Antibody variants against small ribosomal subunit protein bS16c

The target is small ribosomal subunit protein bS16c: MIKLRLKKYGRKGQPCYRIVAMDSRTKRDGRSLEELGFYNPMTDETHLKIKPIITWLKQGAQPSETVTNIFTKAKIFDQL

The starting antibody Fv is: VH: EVQLVQSGAEVKKPGSSVKVSCKASGGGVYVYIISWVRQAPGQGLEWMGGILIHSGTANYAQKFQGRVTITADESTSTAYMELSSLRSEDTAVYYCARANILTNSLKIWGQGTLVTVSS VL: NFMLTQPHSVSESPGKTVTISCTRSSGSIRSNGVYWYQQRPGSAPTTVIYRYGYRASGVPDRFSGSIDSSSNSASLTISGLKTEDEADYYCQSYDDSVNAVVFGGGTKLTVL

A model of the two together, with the target as the first chain:
Amino acid sequence: MIKLRLKKYGRKGQPCYRIVAMDSRTKRDGRSLEELGFYNPMTDETHLKIKPIITWLKQGAQPSETVTNIFTKAKIFDQL
Amino acid sequence: EVQLVQSGAEVKKPGSSVKVSCKASGGGVYVYIISWVRQAPGQGLEWMGGILIHSGTANYAQKFQGRVTITADESTSTAYMELSSLRSEDTAVYYCARANILTNSLKIWGQGTLVTVSS
Amino acid sequence: NFMLTQPHSVSESPGKTVTISCTRSSGSIRSNGVYWYQQRPGSAPTTVIYRYGYRASGVPDRFSGSIDSSSNSASLTISGLKTEDEADYYCQSYDDSVNAVVFGGGTKLTVL
Repeated sequence: MIKLRLKKYGRKGQPCYRIVAMDSRTKRDGRSLEELGFYNPMTDETHLKIKPIITWLKQGAQPSETVTNIFTKAKIFDQL
Repeated sequence: EVQLVQSGAEVKKPGSSVKVSCKASGGGVYVYIISWVRQAPGQGLEWMGGILIHSGTANYAQKFQGRVTITADESTSTAYMELSSLRSEDTAVYYCARANILTNSLKIWGQGTLVTVSS
Repeated sequence: NFMLTQPHSVSESPGKTVTISCTRSSGSIRSNGVYWYQQRPGSAPTTVIYRYGYRASGVPDRFSGSIDSSSNSASLTISGLKTEDEADYYCQSYDDSVNAVVFGGGTKLTVL
């Protein structure tokens, strides 16, 4: 089962987030299958890769609640 | 990183239409919005509408509904704004700007296109 | 639908402090971020404040932004005014109910 998750990175107090596709069964090594975008709230930067995101969603990947909220605001589901 | 380059100034007669282009460089694979904002001489900023480049989905300010058409060509990363039934009050500088898709802040602006409507 | 109201003009002497208000007519000022733009004559606007108070890159720390929930407003404050700060200033927010960008009317800052 492939999940679309928000992965936190950056230093304490300087949060940055990546949106990644991950296999739920390989979470131990933390390796993601593909980076789908990033969000930096402190610099107001949002980068979402439309084509890979749509492809993973059509293949049945399950976005987390947080990723679902981001995609809803960015109108990603309207393009399915 | 990203630049927005607009088409050149235009002089138009009342009742005609104008189509302004906005080409984005450096924005290729990401989801983004191109918004259109105008500014009449000595006046404030007025949002006209915007388009999600990758889907072609546009929305419009109520004031311009029915007169403005915003389109995009994803293959050239170009957005277009067409304003019809021009009046002298439509004389303005027309800006395109790249909006943050989550916040709708207008971080990157084109150079502006002067449209003059005169008889 | 809401409006953002700014004073039409403000003026102050070099070295002084000015505050430009941006008041939301309905719904909470906290519902979406408030952004501030500076526009010099003949130029496109540039961002000076993200959201409520984050300074854009290259903006001097004498520029600050704030929010006041009780008056339902945001403010741009410029301390240590310089003649180069003379410009028009716009606040901006977003109306989710109609998917529209909303600008304030703009404030002309004169540095005397």

Every structure and binding effect described here is computed, not measured.

The first variant changes K to G at position H:107, in CDR-H3 (H: and L: mark the binder's sequentially numbered heavy and light chains; target residues have no prefix). The bottom line is far poorer predicted binding. The lysine hydrogen bonds to the backbone of T43, and glycine has no side chain to do that job. The antibody can no longer be placed reliably on the target, so the starting design remains the baseline.

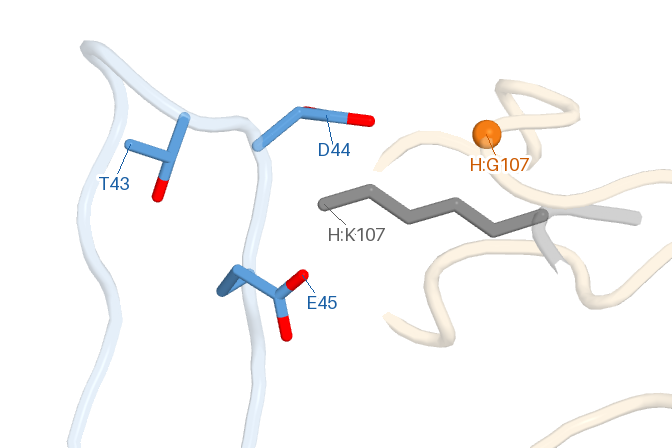
K to G at H:107 near T43, D44 and E45, with the old side chain in gray, the new residue in orange and target residues in blue. These views use one predicted model apiece and draw its polar contacts as dashes; a bond that most other predictions lack is treated as absent in the text.

Next comes T to Y at position H:103, in the same loop. Modelled binding is greatly diminished. Threonine hydrogen bonds to D44, while the tyrosine variant yields no dependable complex. Both carry a hydroxyl, but tyrosine holds it at the end of a bulky ring, probably too far out for this site.

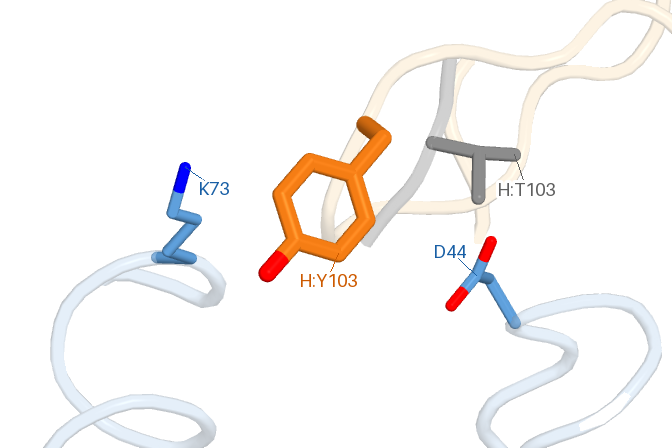
T to Y at H:103, with target residues D44 and K73.

Pairing K to S at position H:107 with N to R at position L:99, in CDR-L3, sharply reduces predicted affinity. In the baseline, H:K107 bonds to the T43 backbone and L:N99 only grazes K75. With both replaced, the binding arrangement is uncertain. Losing the lysine is a plausible cause, given the glycine result, but the arginine may contribute.

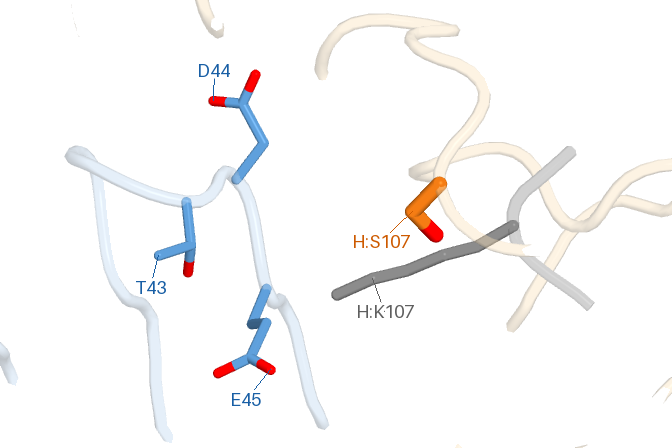
K to S at H:107, with target residues T43, D44 and E45.

For L to F at position H:52 together with Y to I at position L:50, the computed result is a gain over the baseline. In CDR-H2, leucine only brushes A74 and Q79, whereas phenylalanine rests against A74 and K75, its broad ring suited to alanine's methyl group and lysine's carbon chain. In the light framework, isoleucine lies against T43 and D44, as tyrosine does. Neither substitution can be credited separately, and both enter the baseline.

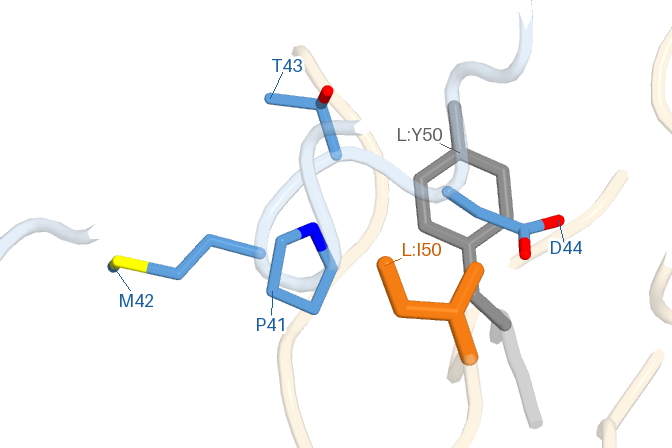
Y to I at L:50, with target residues P41, M42, T43 and D44.

I to V at position H:101, within CDR-H3, is predicted to favor binding. Valine is a carbon smaller but keeps the contacts with T46 and A74. Meanwhile H:T57 in CDR-H2 comes to lie against K75 and hydrogen bond to D78, so the smaller side chain may let the neighboring loop settle closer. The valine is carried forward.

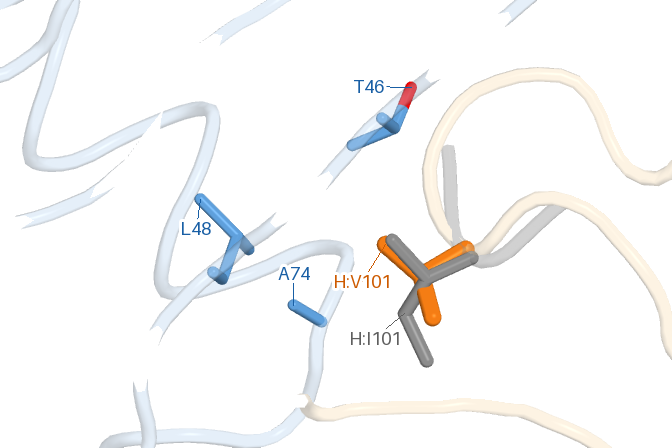
I to V at H:101, with target residues T46, L48 and A74.

The bottom line on V to Y at position H:29, in CDR-H1, is essentially unchanged predicted binding. Either residue makes a hydrogen bond from its own backbone to that of I50. Such a bond needs no particular side chain, and the ring adds no contact. The baseline keeps valine.

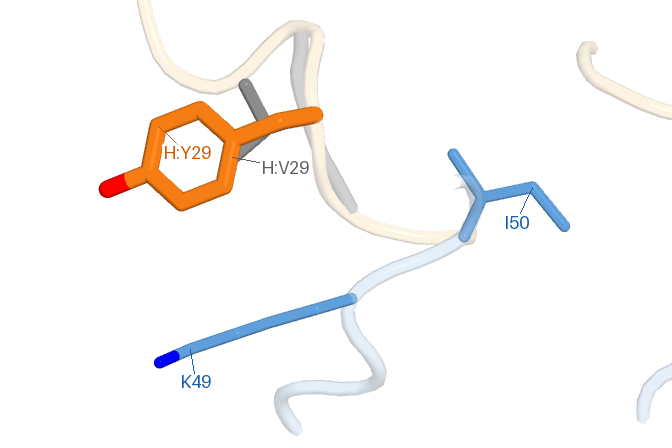
V to Y at H:29, with target residues K49 and I50.

Here the substitution is V to E at position H:29, and modelled binding is enhanced. The main-chain bond to I50 persists, and the acidic side chain finds no partner on the target, so the contacts do not explain the gain. Glutamate joins the baseline.

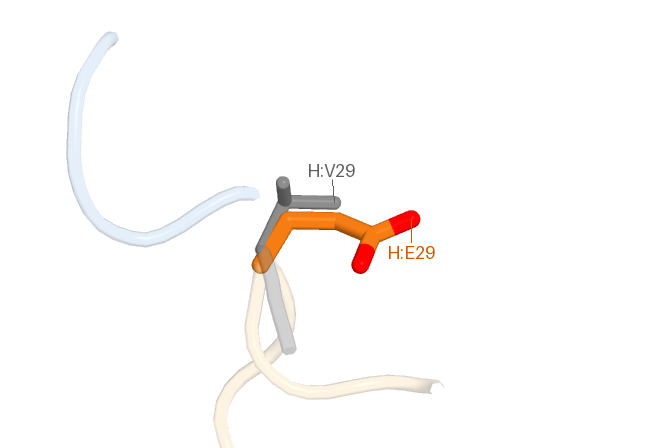
V to E at H:29, with no target residue close enough to draw.

Combining T to S at position H:57 with K to R at position H:107 is about neutral for predicted affinity. Serine stays against K75 but loses threonine's bond to D78. Arginine preserves the bond to the T43 backbone, which suggests that a long, positively charged donor suits H:107. The two effects could offset each other, and neither substitution is kept.

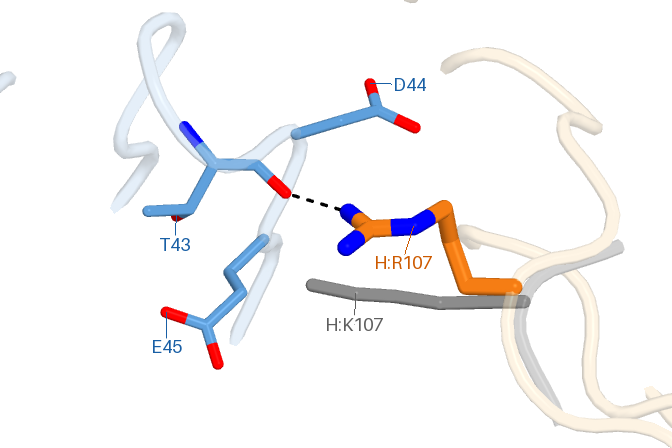
K to R at H:107, with target residues T43, D44 and E45.

For L to F at position H:102, in CDR-H3, the computed result is a loss relative to the baseline. Leucine nestles among Y39, T46 and I70, with a backbone hydrogen bond to K73. Phenylalanine keeps that bond and still meets T46 and I70, but trades Y39 for packing against K73.

The change spreads. The bonds from H:S105 to D44 and from H:K107 to T43 disappear, as does the contact of L:Y54 with P41. In exchange, H:H54 gains a backbone bond to Q79, H:T103 presses against D44, and L:R51 forms a salt bridge with D44. The larger ring seems to shift the interface into a poorer fit, and leucine stays.

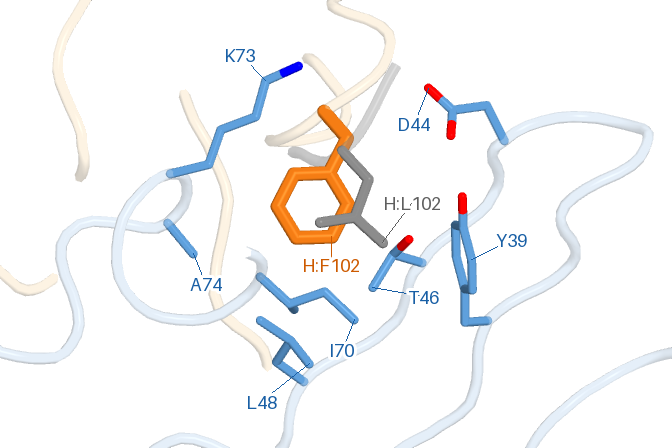
L to F at H:102, with target residues including Y39, T46, I70 and K73.

L to P at position H:102 strongly disfavors binding in the prediction. Proline touches K73 but gives up the backbone bond and all of leucine's packing with Y39, T46 and I70. Its short ring restricts the main chain and leaves it without an amide hydrogen, which probably distorts the loop. H:N100 also loses its bond to T46, L:I50 leaves D44, and L:Y54 leaves P41. The links from H:H54 to Q79 and from L:R51 to D44 appear again without making up the difference.

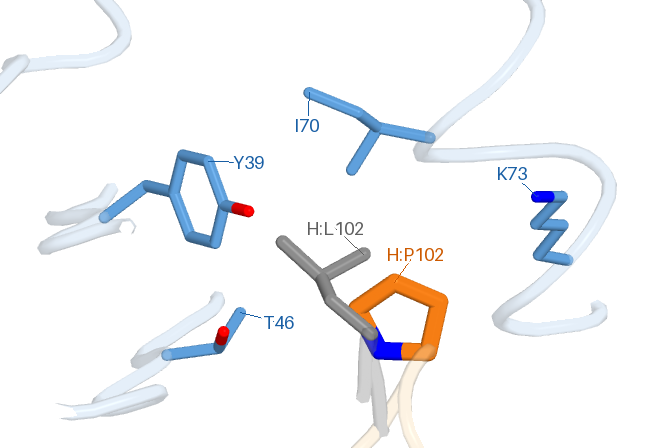
L to P at H:102, with target residues Y39, T46, I70 and K73.

On Y to N at position L:52, in CDR-L2, the bottom line is that expected binding hardly moves. The tyrosine leans on P41, while the smaller asparagine makes no lasting contact. Aromatic rings often pair well with proline, but this pairing appears to add little. The baseline is unchanged.

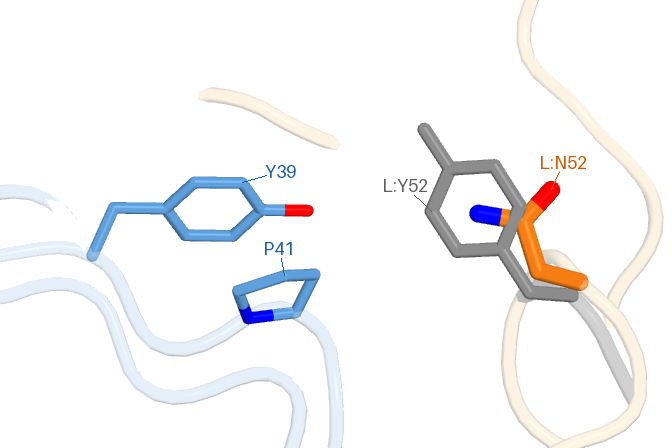
Y to N at L:52, with target residues Y39 and P41.

Next is N to H at position H:104, which leaves modelled binding about the same. Neither side chain engages the target consistently, even though its CDR-H3 neighbors H:T103 and H:S105 bond to D44 in the baseline. Asparagine stays.

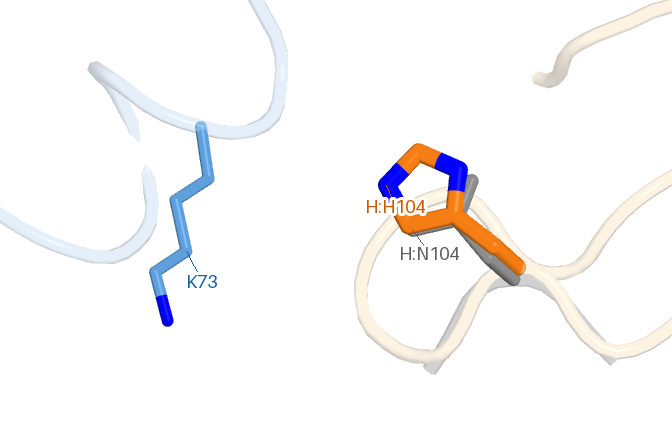
N to H at H:104, with target residue K73.

The H to N substitution at position H:54, in CDR-H2, is roughly neutral for predicted affinity. Histidine sits against I50. Asparagine keeps that contact, adds packing with Q79, and hydrogen bonds to both Q79 and the A74 backbone. Polar groups must shed water to pair up, which may be why the new bonds bring no net benefit. The substitution is not kept.

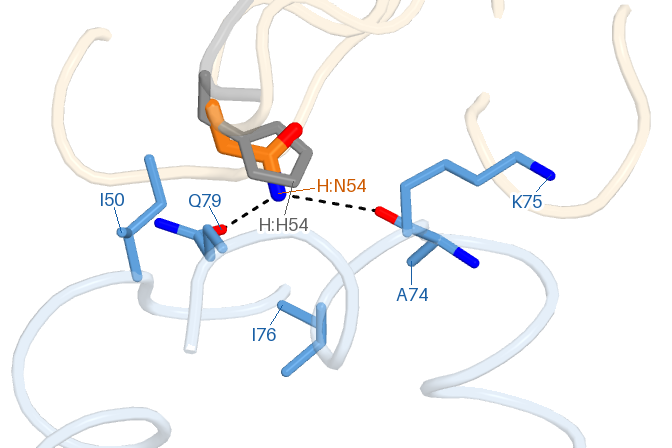
H to N at H:54, with target residues including I50, A74 and Q79.

For E to Q at position H:29 with D to E at position L:96, the computed result is parity with the baseline. Glutamine retains the main-chain bond to I50. In CDR-L3, aspartate has no stable contact, and the longer glutamate just reaches K73. A negative charge at H:29 may therefore be unnecessary, though the paired change leaves that open. Neither is adopted.

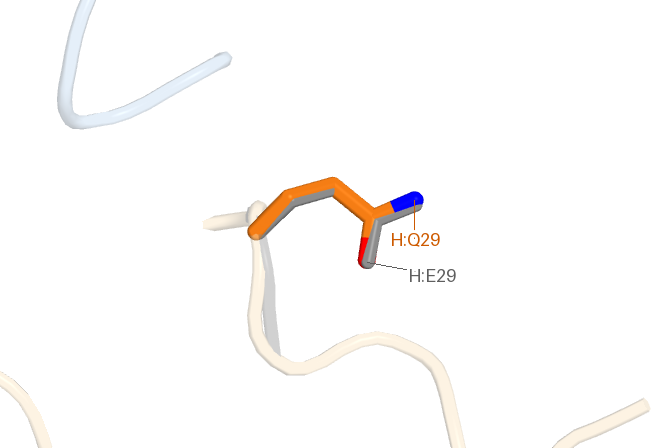
E to Q at H:29, with no target residue close enough to draw.

N to R at position H:104 has little influence on predicted binding. Unlike asparagine, the long arginine reaches the K73 backbone and hydrogen bonds to it. The cost of pinning down a flexible side chain may cancel the benefit, and the baseline stands.

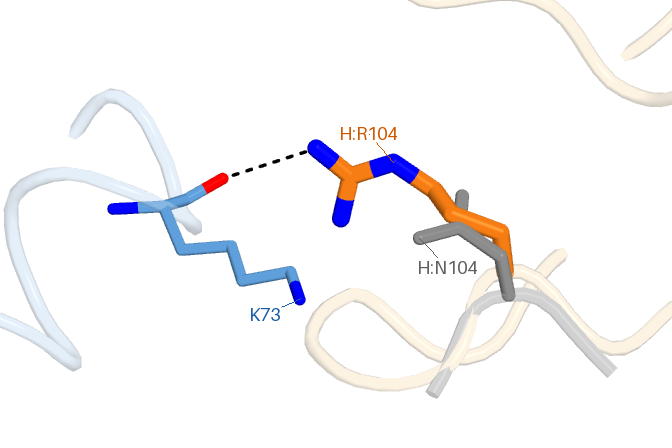
N to R at H:104, with target residue K73.

The bottom line on Y to F at position L:35, in CDR-L1, is about the same predicted binding. Tyrosine only skims D44. Without the hydroxyl, the ring sits against it, and L:R51 gains a hydrogen bond to Y39. A nonpolar ring probably has little to offer an acidic residue, and tyrosine is retained.

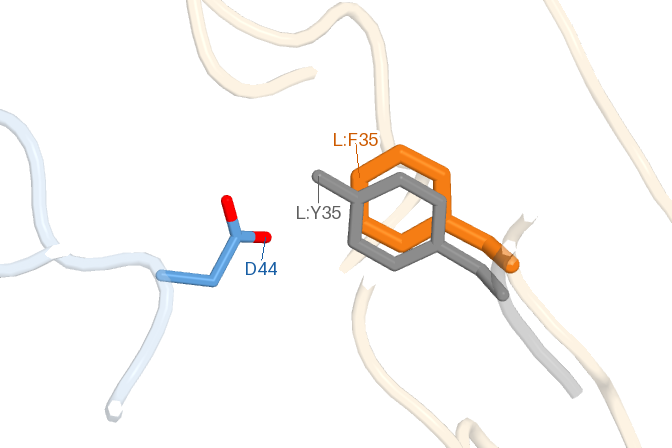
Y to F at L:35, with target residue D44.

The best design overall carries V to E at H:29, L to F at H:52, I to V at H:101 and Y to I at L:50. It is predicted to bind far better than the start, with a confidently modelled interface.

Its sequence is: VH: EVQLVQSGAEVKKPGSSVKVSCKASGGGEYVYIISWVRQAPGQGLEWMGGIFIHSGTANYAQKFQGRVTITADESTSTAYMELSSLRSEDTAVYYCARANVLTNSLKIWGQGTLVTVSS VL: NFMLTQPHSVSESPGKTVTISCTRSSGSIRSNGVYWYQQRPGSAPTTVIIRYGYRASGVPDRFSGSIDSSSNSASLTISGLKTEDEADYYCQSYDDSVNAVVFGGGTKLTVL

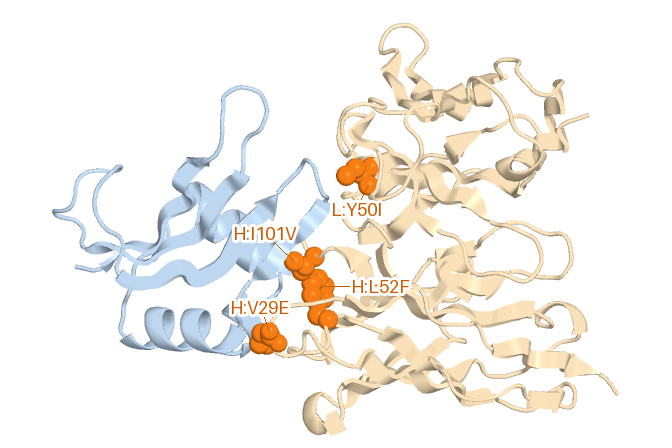
The whole final complex, with the target in pale blue, the binder in pale orange and side chains that differ from the start as orange spheres.

The predictions favor a binder whose CDR-H3 meets T43, D44 and T46 with hydrogen bonding side chains. H:N100, H:T103 and H:S105 gather compact polar groups around D44, and a long donor at H:107, lysine or probably arginine, reaches the T43 backbone. The nonpolar positions are sensitive to size, with leucine preferred at H:102 against Y39, T46 and I70, and valine at H:101 against A74.

Around that core, H:E29 and H:V31 pair their backbones with I50 and L48, and H:Y30 lies along target residues H47 to K49. Glutamate, or perhaps glutamine, is favored over valine at H:29. Phenylalanine at H:52, against A74 and K75, is favored in combination with isoleucine at L:50. The predictions argue against short side chains at H:107, tyrosine at H:103, and phenylalanine or especially proline at H:102. Extra hydrogen bonds at H:54 or H:104 bring no clear predicted gain, so preserving the fit of CDR-H3 comes first.